# Designing a minibinder against a Chloroflexota ester cyclase

The target is an ester cyclase from a Chloroflexota bacterium, or possibly one domain of it.

Target sequence: MAITSAEMKLRQSREATIREHIDAENHHDPDRAVATFSSYQASYDVPSMGEAGQPADANAVRAMWVGIITAFPDIHIEPGPLYHGDNHVFMEVQMTGTQQADFAGIPATGRSFDARVACLYEFEEDQLVCERVYFDFAGIMRQLGVLPM

The binder is a helical miniprotein of 76 residues.

Starting sequence: GEEEKLKIRFIVGVLAAHPEIITEESLDRLEARAAAAFGPERARELRRRLEELVRAYRRGEDLTAARRAALDVVRN

Co-folded model of the target and the binder:
Amino acid sequence: MAITSAEMKLRQSREATIREHIDAENHHDPDRAVATFSSYQASYDVPSMGEAGQPADANAVRAMWVGIITAFPDIHIEPGPLYHGDNHVFMEVQMTGTQQADFAGIPATGRSFDARVACLYEFEEDQLVCERVYFDFAGIMRQLGVLPM
Amino acid sequence: GEEEKLKIRFIVGVLAAHPEIITEESLDRLEARAAAAFGPERARELRRRLEELVRAYRRGEDLTAARRAALDVVRN
């Protein structure tokens, strides 16, 4: 594939940002994770979670992650290959966690989930502005025992 | 404080998106947390709006208004 030196540097910068973002998440450090977003926009779009999945500023993004790691203190994200587009990077990850506190009003189940998750990292040049996340919400709820198998 | 309010808004957002996971126990737990964070009057209103949402869901009705009403209770 013939890509320019400038595009290669852009891809390298975007990948470095994504690697830092995932590393911060895996160290359960919401402040580090939030810091990988641009200074002008930090946001998520998680369609399966409705408005709860659409934090649109740094404080809201941080709060979402604090809620997740509180409920799943062992949450882990195993990265897969990265696929570059013009303004985005796509990656599937494997996500695991054990529910050890209330989540969304659901009492701690003590049960674990293991789910494939699709992540679309939206960029303006080398600045991360949004992470779009797609997963089977009902499937996770079934693994946790909240919904019947 | 303000962090707890954000957590409750997150919880309400998920429940509004997925009324099928709402139970009486989850409403009891949420009302208690909301009473501590927003006061008992707002917590009772939140419960009422989520109960209205569950009823609309069970009747197969459009959920747009019921979802909005629940989210509005904890927005500010």

The site spans the target's Ser48 to Ala52, its loop from Asp102 to Pro107, and nonpolar residues including Phe137, Val146 and Leu147. Initially, the binder's Phe10, Ile11 and Val14 pack there from helix 1, followed by loop residues His18, Glu20 and Ile21. Its Arg29 in helix 2 reaches the target's Asp102 and Pro107, while its Arg68 and Leu71 in helix 4 meet the target's Glu51.

All structures and effects on binding here are computational predictions, not measurements. Each step makes replacements in the baseline, the best binder so far, and is compared with it.

## Ala17Pro/Ser26Arg

What happens with proline in helix 1 and arginine in helix 2?

Predicted affinity falls, and the starting design remains the baseline. Ala17 had grazed the target's Met49 and Gly50, and Ser26 its Gly105; the variant cannot be placed reliably. Proline may distort the helix, but either replacement could be responsible.

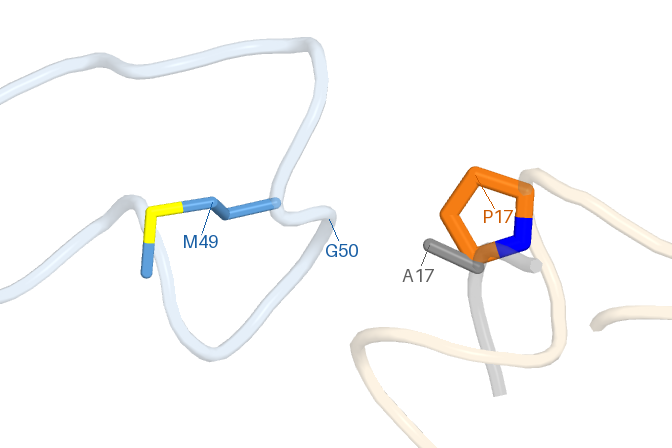
Ala17Pro is shown by the target's Met49 and Gly50, with the old side chain gray, the new one orange and target residues blue. These views use one predicted model apiece and draw its polar contacts as dashes; a bond that most other predictions lack is treated as absent in the text.

## Lys7Arg/Val14Asp/Ile21Phe

How does the binder fare with arginine and aspartate in helix 1 and phenylalanine in the following loop?

It is expected to be a weaker binder and is set aside. No dependable binding arrangement emerges. Lys7 had no lasting contact, but Val14 lay against the target's Ala104 and Phe137, and Ile21 against its Ile106, Phe137, Val146 and Leu147. Burying aspartate's charge among nonpolar groups is one plausible cost.

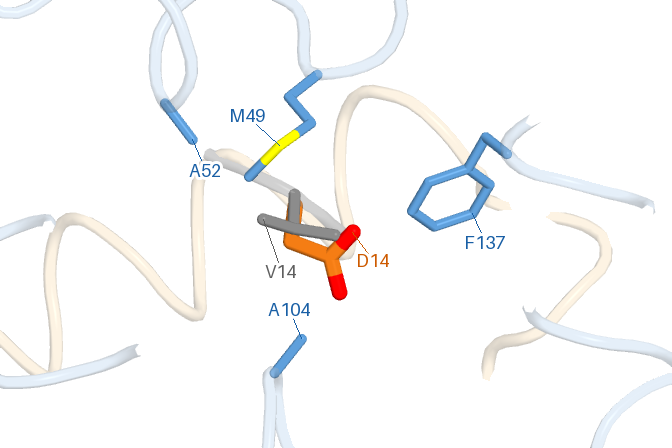
Val14Asp, overlaid on the earlier pose, appears with the target's Met49, Ala52, Ala104 and Phe137.

## Leu15Trp

What does a larger, aromatic side chain do at this helix 1 position?

Predicted affinity rises sharply, making this the new baseline. Leu15 only brushed the target's Ala104, whereas Trp15 hydrogen-bonds to that residue's backbone and packs against Gly105. Tryptophan offers both a ring NH and a broad face, which likely suit a loop whose small side chains leave its backbone accessible.

Elsewhere, the binder's Arg33 takes over from Arg29 in the salt bridge to the target's Asp102, and Ile21 loses touch with the target's Ile106.

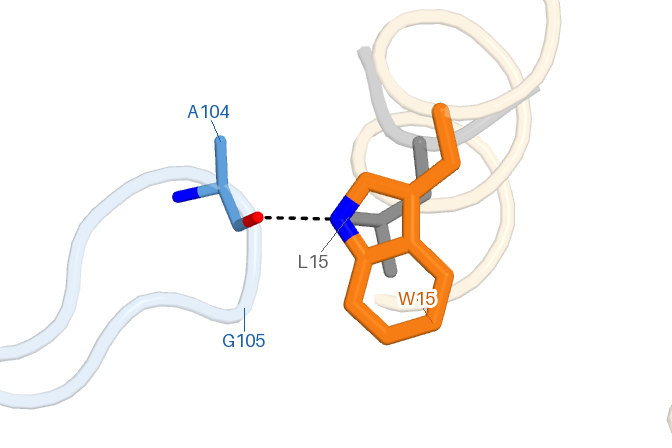
Leu15Trp is drawn beside the target's Ala104 and Gly105.

## Gly13Tyr/Val14Ala/Ile21Phe

What follows from resizing two helix 1 residues and one in the loop?

The combination is predicted to be severely damaging and is dropped, its placement uncertain. Gly13 had skimmed the target's Met49 and Ala52, where tyrosine may not fit. Alanine offers less than Val14 to the target's Ala104 and Phe137, and phenylalanine may crowd Ile21's nonpolar patch. These possibilities cannot be separated.

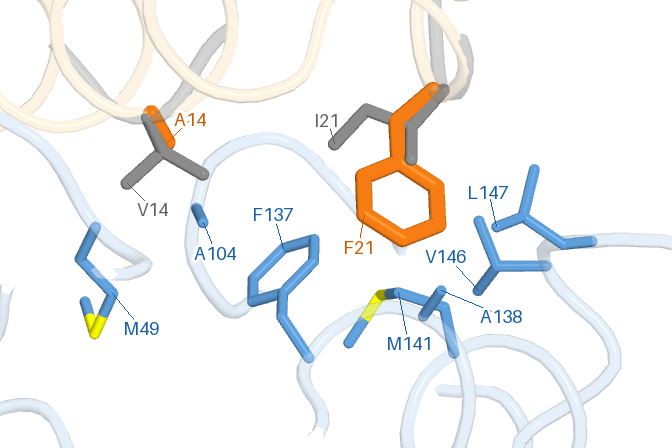
Ile21Phe and Val14Ala, superimposed on the earlier pose, appear with target residues including Ala104, Phe137, Val146 and Leu147.

## Arg29His/Leu71Tyr

How do ring side chains fare in helices 2 and 4?

Predicted affinity falls steeply, so the baseline stands. His29 gives up Arg29's packing against the target's Pro107, while Tyr71 meets the target's Glu51 as leucine did. Salt bridges from the binder's Arg33 to Asp102 and its Arg75 to Glu51 also disappear, so the cost may be spread across the interface.

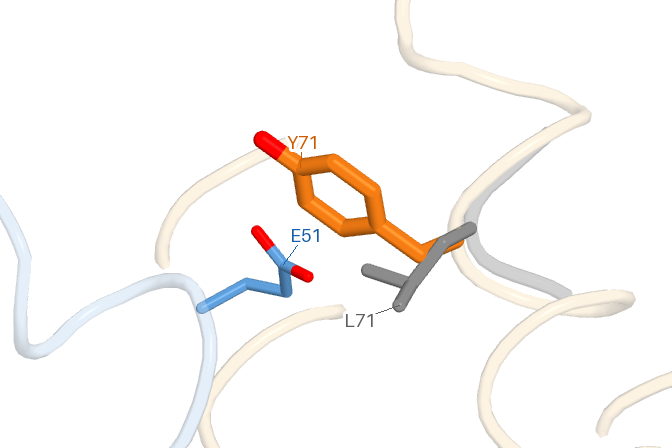
Leu71Tyr is shown next to the target's Glu51.

## Ile11Pro

What is the effect of proline partway along helix 1?

It is predicted to destabilize the complex and is not kept. Pro11 still lies against the target's Ala104 and Gly105, as isoleucine did. Ile21 gains contact with the target's Ile106 and Met141, while Arg33 loses its salt bridge. These mixed shifts explain little; proline, lacking a backbone NH, may strain the helix.

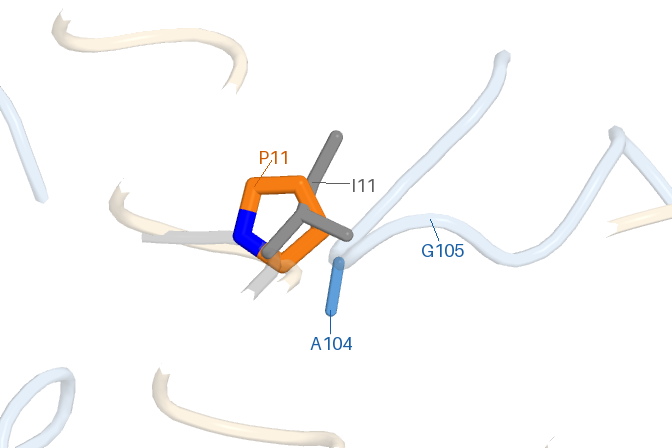
Ile11Pro is drawn with the target's Ala104 and Gly105.

## Glu20His

What happens when histidine replaces an acidic loop residue?

The variant is expected to be a much weaker binder and is discarded. Glu20 had rested against the target's Leu147; with histidine, the binder has no trustworthy position. Glutamate's flexible chain or charge may matter, though that contact hardly explains so large an effect.

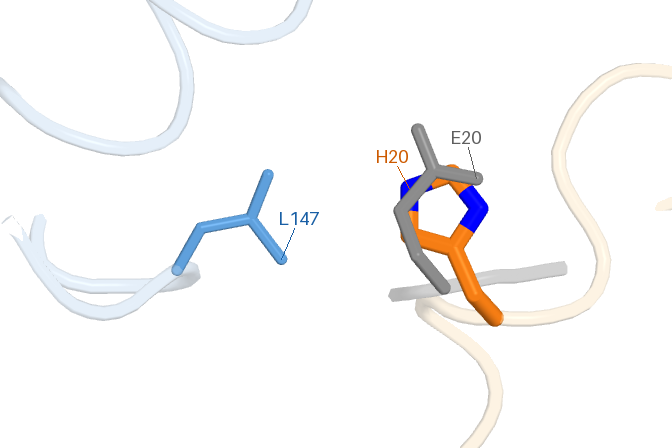
Glu20His appears beside the target's Leu147.

## Gly13Ser/Ala17Gly

How does exchanging small residues in helix 1 affect binding?

The pair is predicted to be tolerated, without displacing the baseline. Where Gly13 made only glancing contact, Ser13 hydrogen-bonds to the target's backbone at Met49, Glu51 and Ala52. Gly17 loses alanine's light touch on the target's Ser48 to Gly50. Val14 and His18 add packing, but Leu71 leaves the target's Glu51, so gains and losses may cancel.

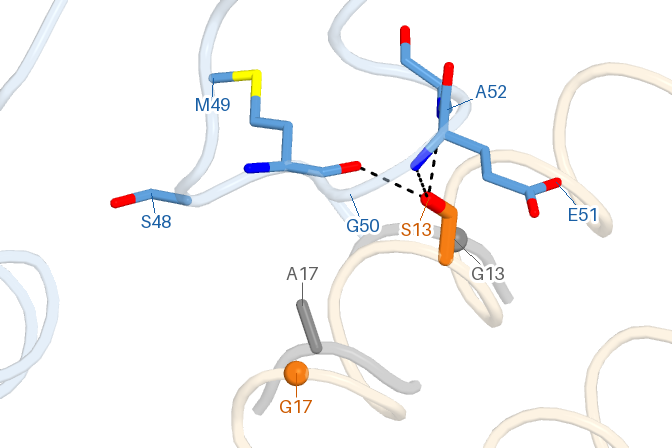
Gly13Ser and Ala17Gly are shown along the target's Ser48 to Ala52.

## Arg75His

What does histidine do near the end of helix 4?

Predicted affinity barely moves, and the baseline is retained. Arg75's salt bridge to the target's Glu51 vanishes, and His75 forms no lasting contact. That bridge seems dispensable, perhaps because the binder's Arg68 already pairs with the same glutamate.

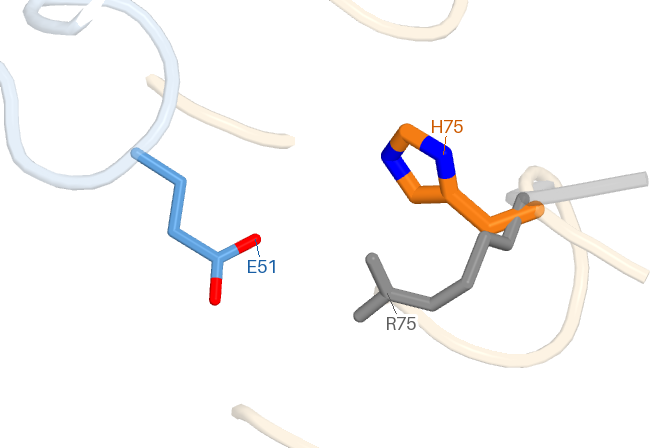
Arg75His is drawn near the target's Glu51.

## Glu20Asp/Arg33Tyr/Leu71Arg

What comes of changing the loop, helix 2 and helix 4 together?

Predicted affinity falls heavily, and none of these is kept. The old residues met the target's Leu147, Asp102 and Glu51, respectively; the variant has no reliable placement. Aspartate shortens position 20's reach and tyrosine removes a positive charge, but no single cause can be assigned.

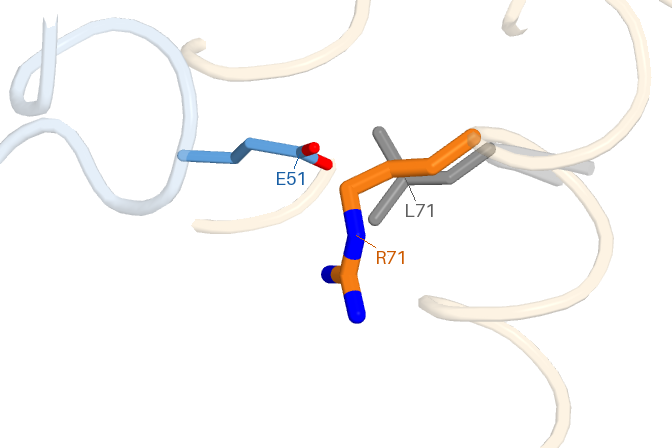
Leu71Arg is shown with the target's Glu51.

## Ala17Gly/Arg29Met

How does glycine in helix 1 combine with methionine in helix 2?

The pair is predicted to destabilize the complex greatly, leaving the baseline in place. Neither new residue holds on to the target: the light contact at 17 and the packing of 29 against Pro107 both go, as does Arg33's salt bridge. Since Ala17Gly was tolerated alongside Gly13Ser, losing Arg29 is the likelier cause.

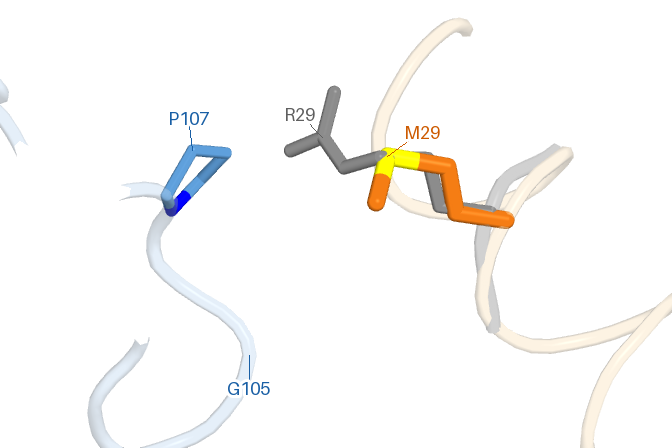
Arg29Met appears by the target's Gly105 and Pro107.

## Arg29Phe/Arg33Glu

What if both of these helix 2 arginines are replaced?

A much weaker binder is expected, and the variant is dropped. Phe29 leaves the target's Pro107 and only grazes its Asp102, while Glu33 cannot keep arginine's salt bridge to that aspartate. Removing positive charge and adding negative charge near an acidic residue is plausibly unfavorable.

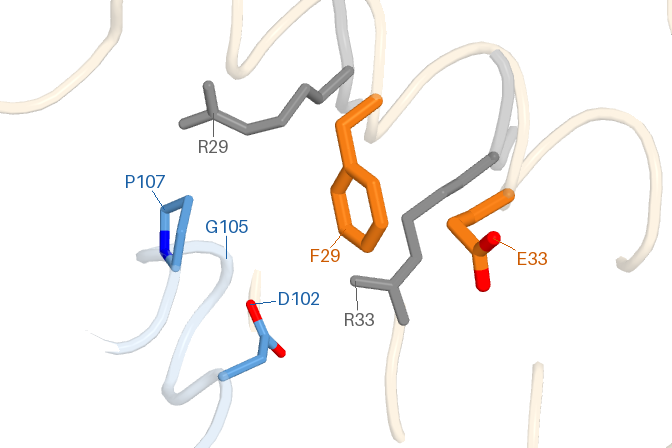
Arg29Phe and Arg33Glu are drawn with the target's Asp102, Gly105 and Pro107.

## Ala17Leu/Leu71Arg

How do leucine in helix 1 and arginine in helix 4 fare together?

They are predicted to be damaging, so the baseline holds. Leu17 packs against the target's Ser48 and Met49, which alanine merely brushed. Arg71, however, loses leucine's contact with the target's Glu51 and forms no salt bridge. A nearby opposite charge does not guarantee pairing, though either replacement could account for the decline.

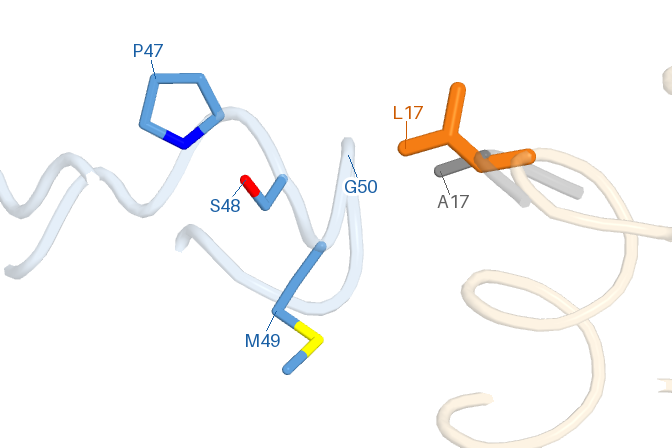
Ala17Leu is shown beside the target's Pro47 to Gly50.

## Leu71Met

What does methionine do at this helix 4 position?

Predicted affinity is essentially unchanged, and leucine stays. Met71 rests against the target's Glu51 as Leu71 did, suggesting that a similarly sized nonpolar chain serves equally well.

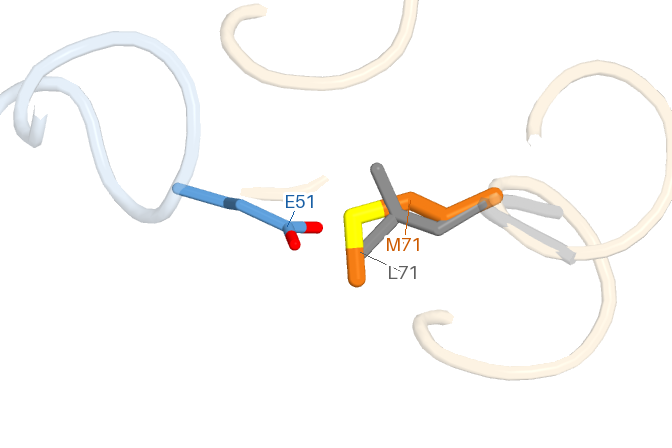
Leu71Met appears next to the target's Glu51.

## Phe10Met/Ile11Met

What is the effect of neighboring methionines in helix 1?

Predicted affinity falls sharply, and the pair is discarded. Phe10 had spanned the target's Met49, Ala52, Phe103 and Ala104, but Met10 reaches only Ala52. Met11 preserves isoleucine's contacts with the target's Ala104 and Gly105, while Arg33's salt bridge is lost. The missing aromatic ring is the likeliest explanation, although it is not tested alone.

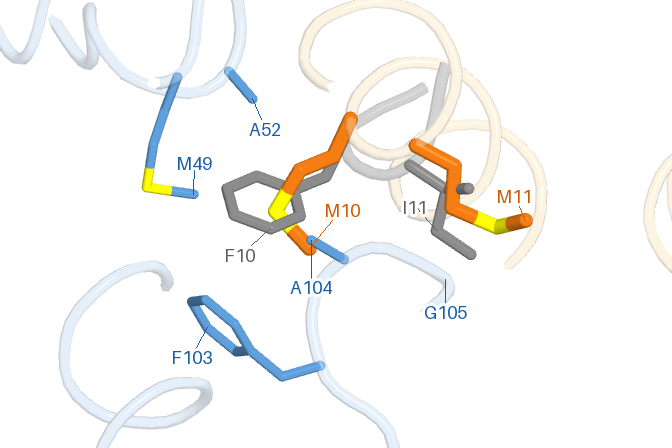
Phe10Met and Ile11Met are drawn with the target's Met49, Ala52, Phe103, Ala104 and Gly105.

## Glu2Asp/Ile11Thr

What happens with a shorter acid and a threonine in helix 1?

The combination is predicted to be highly damaging and is not adopted. The binder docks differently: position 11 leaves the target's Ala104 and Gly105, and Thr11 instead hydrogen-bonds to the backbone of Met49 and packs against Glu51 and Ala52. Position 2 has no lasting contact in either form, and the cause of the shift is unclear.

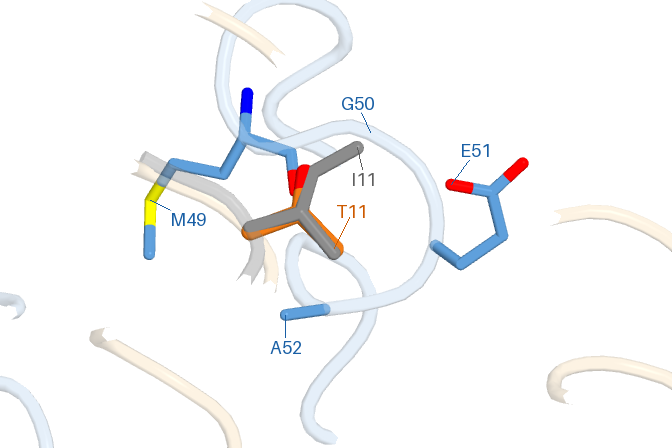
Ile11Thr is shown by the target's Met49 to Ala52, with the old binder overlaid on the new pose.

## Lys7Asp/Ile11Thr/Ala43Gly

How does that threonine fare with aspartate in helix 1 and glycine in helix 3?

This set is predicted to be advantageous and becomes the baseline. Thr11 keeps isoleucine's packing against the target's Ala104 and hydrogen-bonds to the backbone of Gly105. Positions 7 and 43 make no lasting contact before or after, and Arg33's salt bridge is lost, so that bridge appears nonessential.

Threonine's methyl and hydroxyl plausibly suit this loop, but given the previous step, any benefit depends on the accompanying replacements.

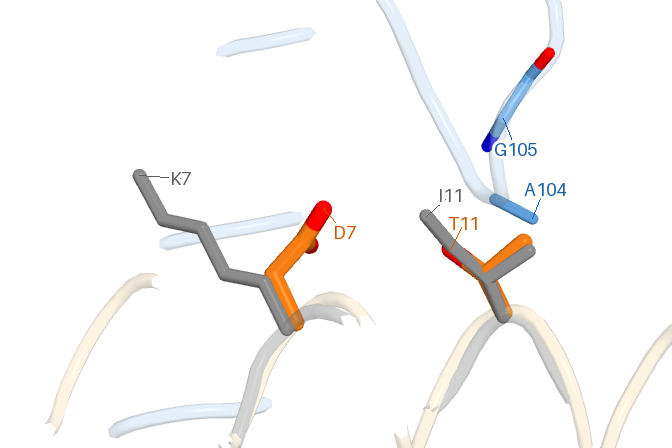
Ile11Thr and Lys7Asp appear with the target's Ala104 and Gly105.

## Leu6Arg/Ser26Leu

What follows from arginine in helix 1 and leucine in helix 2?

The variant is expected to be a stronger binder and takes over as the baseline. Ser26 had only skimmed the target's Gly105, whereas Leu26 packs against Pro107. Arg6 brushes the target's Ala63, where leucine had no lasting contact, and Thr11 adds packing against Gly105. Leucine covering the nonpolar proline ring is a plausible source of the gain, though the replacements are not separated.

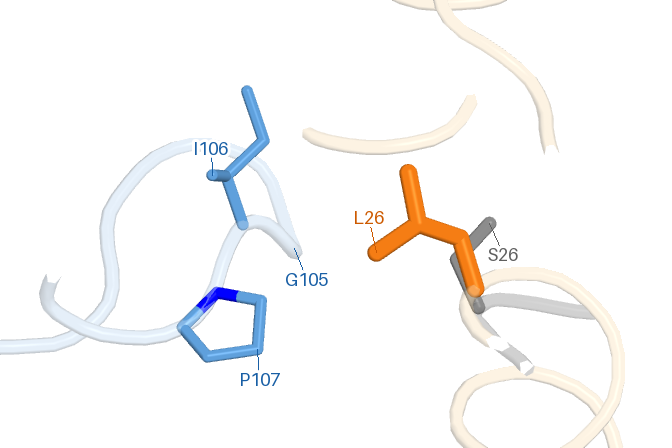
Ser26Leu is drawn beside the target's Gly105, Ile106 and Pro107.

## Ala17Lys

What does a long, charged side chain do late in helix 1?

It is predicted to be tolerated, and the baseline keeps alanine. Lys17 packs along the target's Ser48, Met49 and Gly50, which Ala17 touched lightly. Added contact here brings no evident predicted gain.

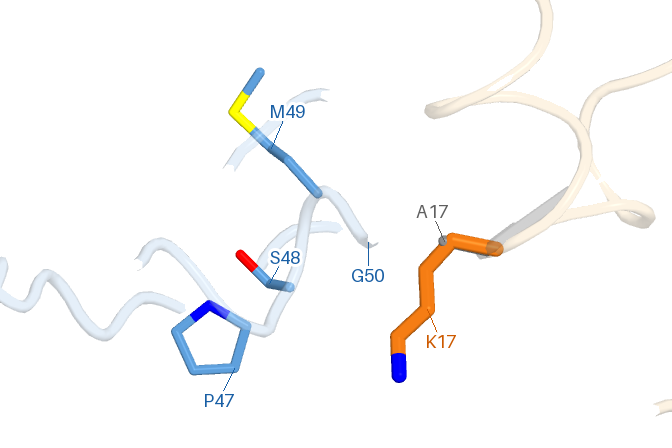
Ala17Lys is shown along the target's Pro47 to Gly50.

## What the target wants from a binder

The best design carries Leu6Arg/Lys7Asp/Ile11Thr/Leu15Trp/Ser26Leu/Ala43Gly. Its interface is modelled with confidence, and it is predicted to bind far more strongly than the starting design.

Final sequence: GEEEKRDIRFTVGVWAAHPEIITEELLDRLEARAAAAFGPERGRELRRRLEELVRAYRRGEDLTAARRAALDVVRN

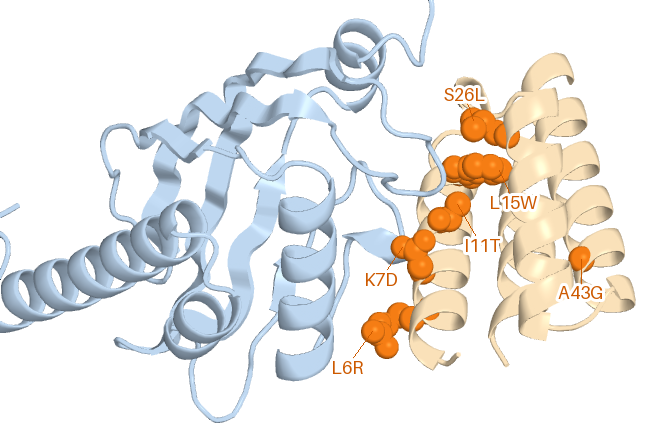
The whole final complex shows the target in pale blue, the binder in pale orange and side chains that differ from the start as orange spheres.

The predictions favor a binder that combines packing with backbone hydrogen bonds along the target's Phe103 to Pro107. Tryptophan at binder position 15 has the clearest support. Evidence from combined replacements favors aromatic Phe10, threonine at 11 in the final background, and Leu26 and Arg29 against the target's Pro107.

They also favor keeping the binder's Glu20 and its branched, nonpolar Val14 and Ile21 against the patch around the target's Phe137, Val146 and Leu147. The binder's His18 bonds to the target's Ser48 backbone and its Arg68 pairs with Glu51, but neither is varied. Position 71 accepts leucine or methionine, 17 tolerates lysine, and the salt bridge from 75 appears optional.

The predictions disfavor proline at 11 and histidine at 20. Less directly, they argue against proline at 17, aspartate or alanine at 14, phenylalanine at 21, arginine at 71, and giving up Phe10's ring or Arg29.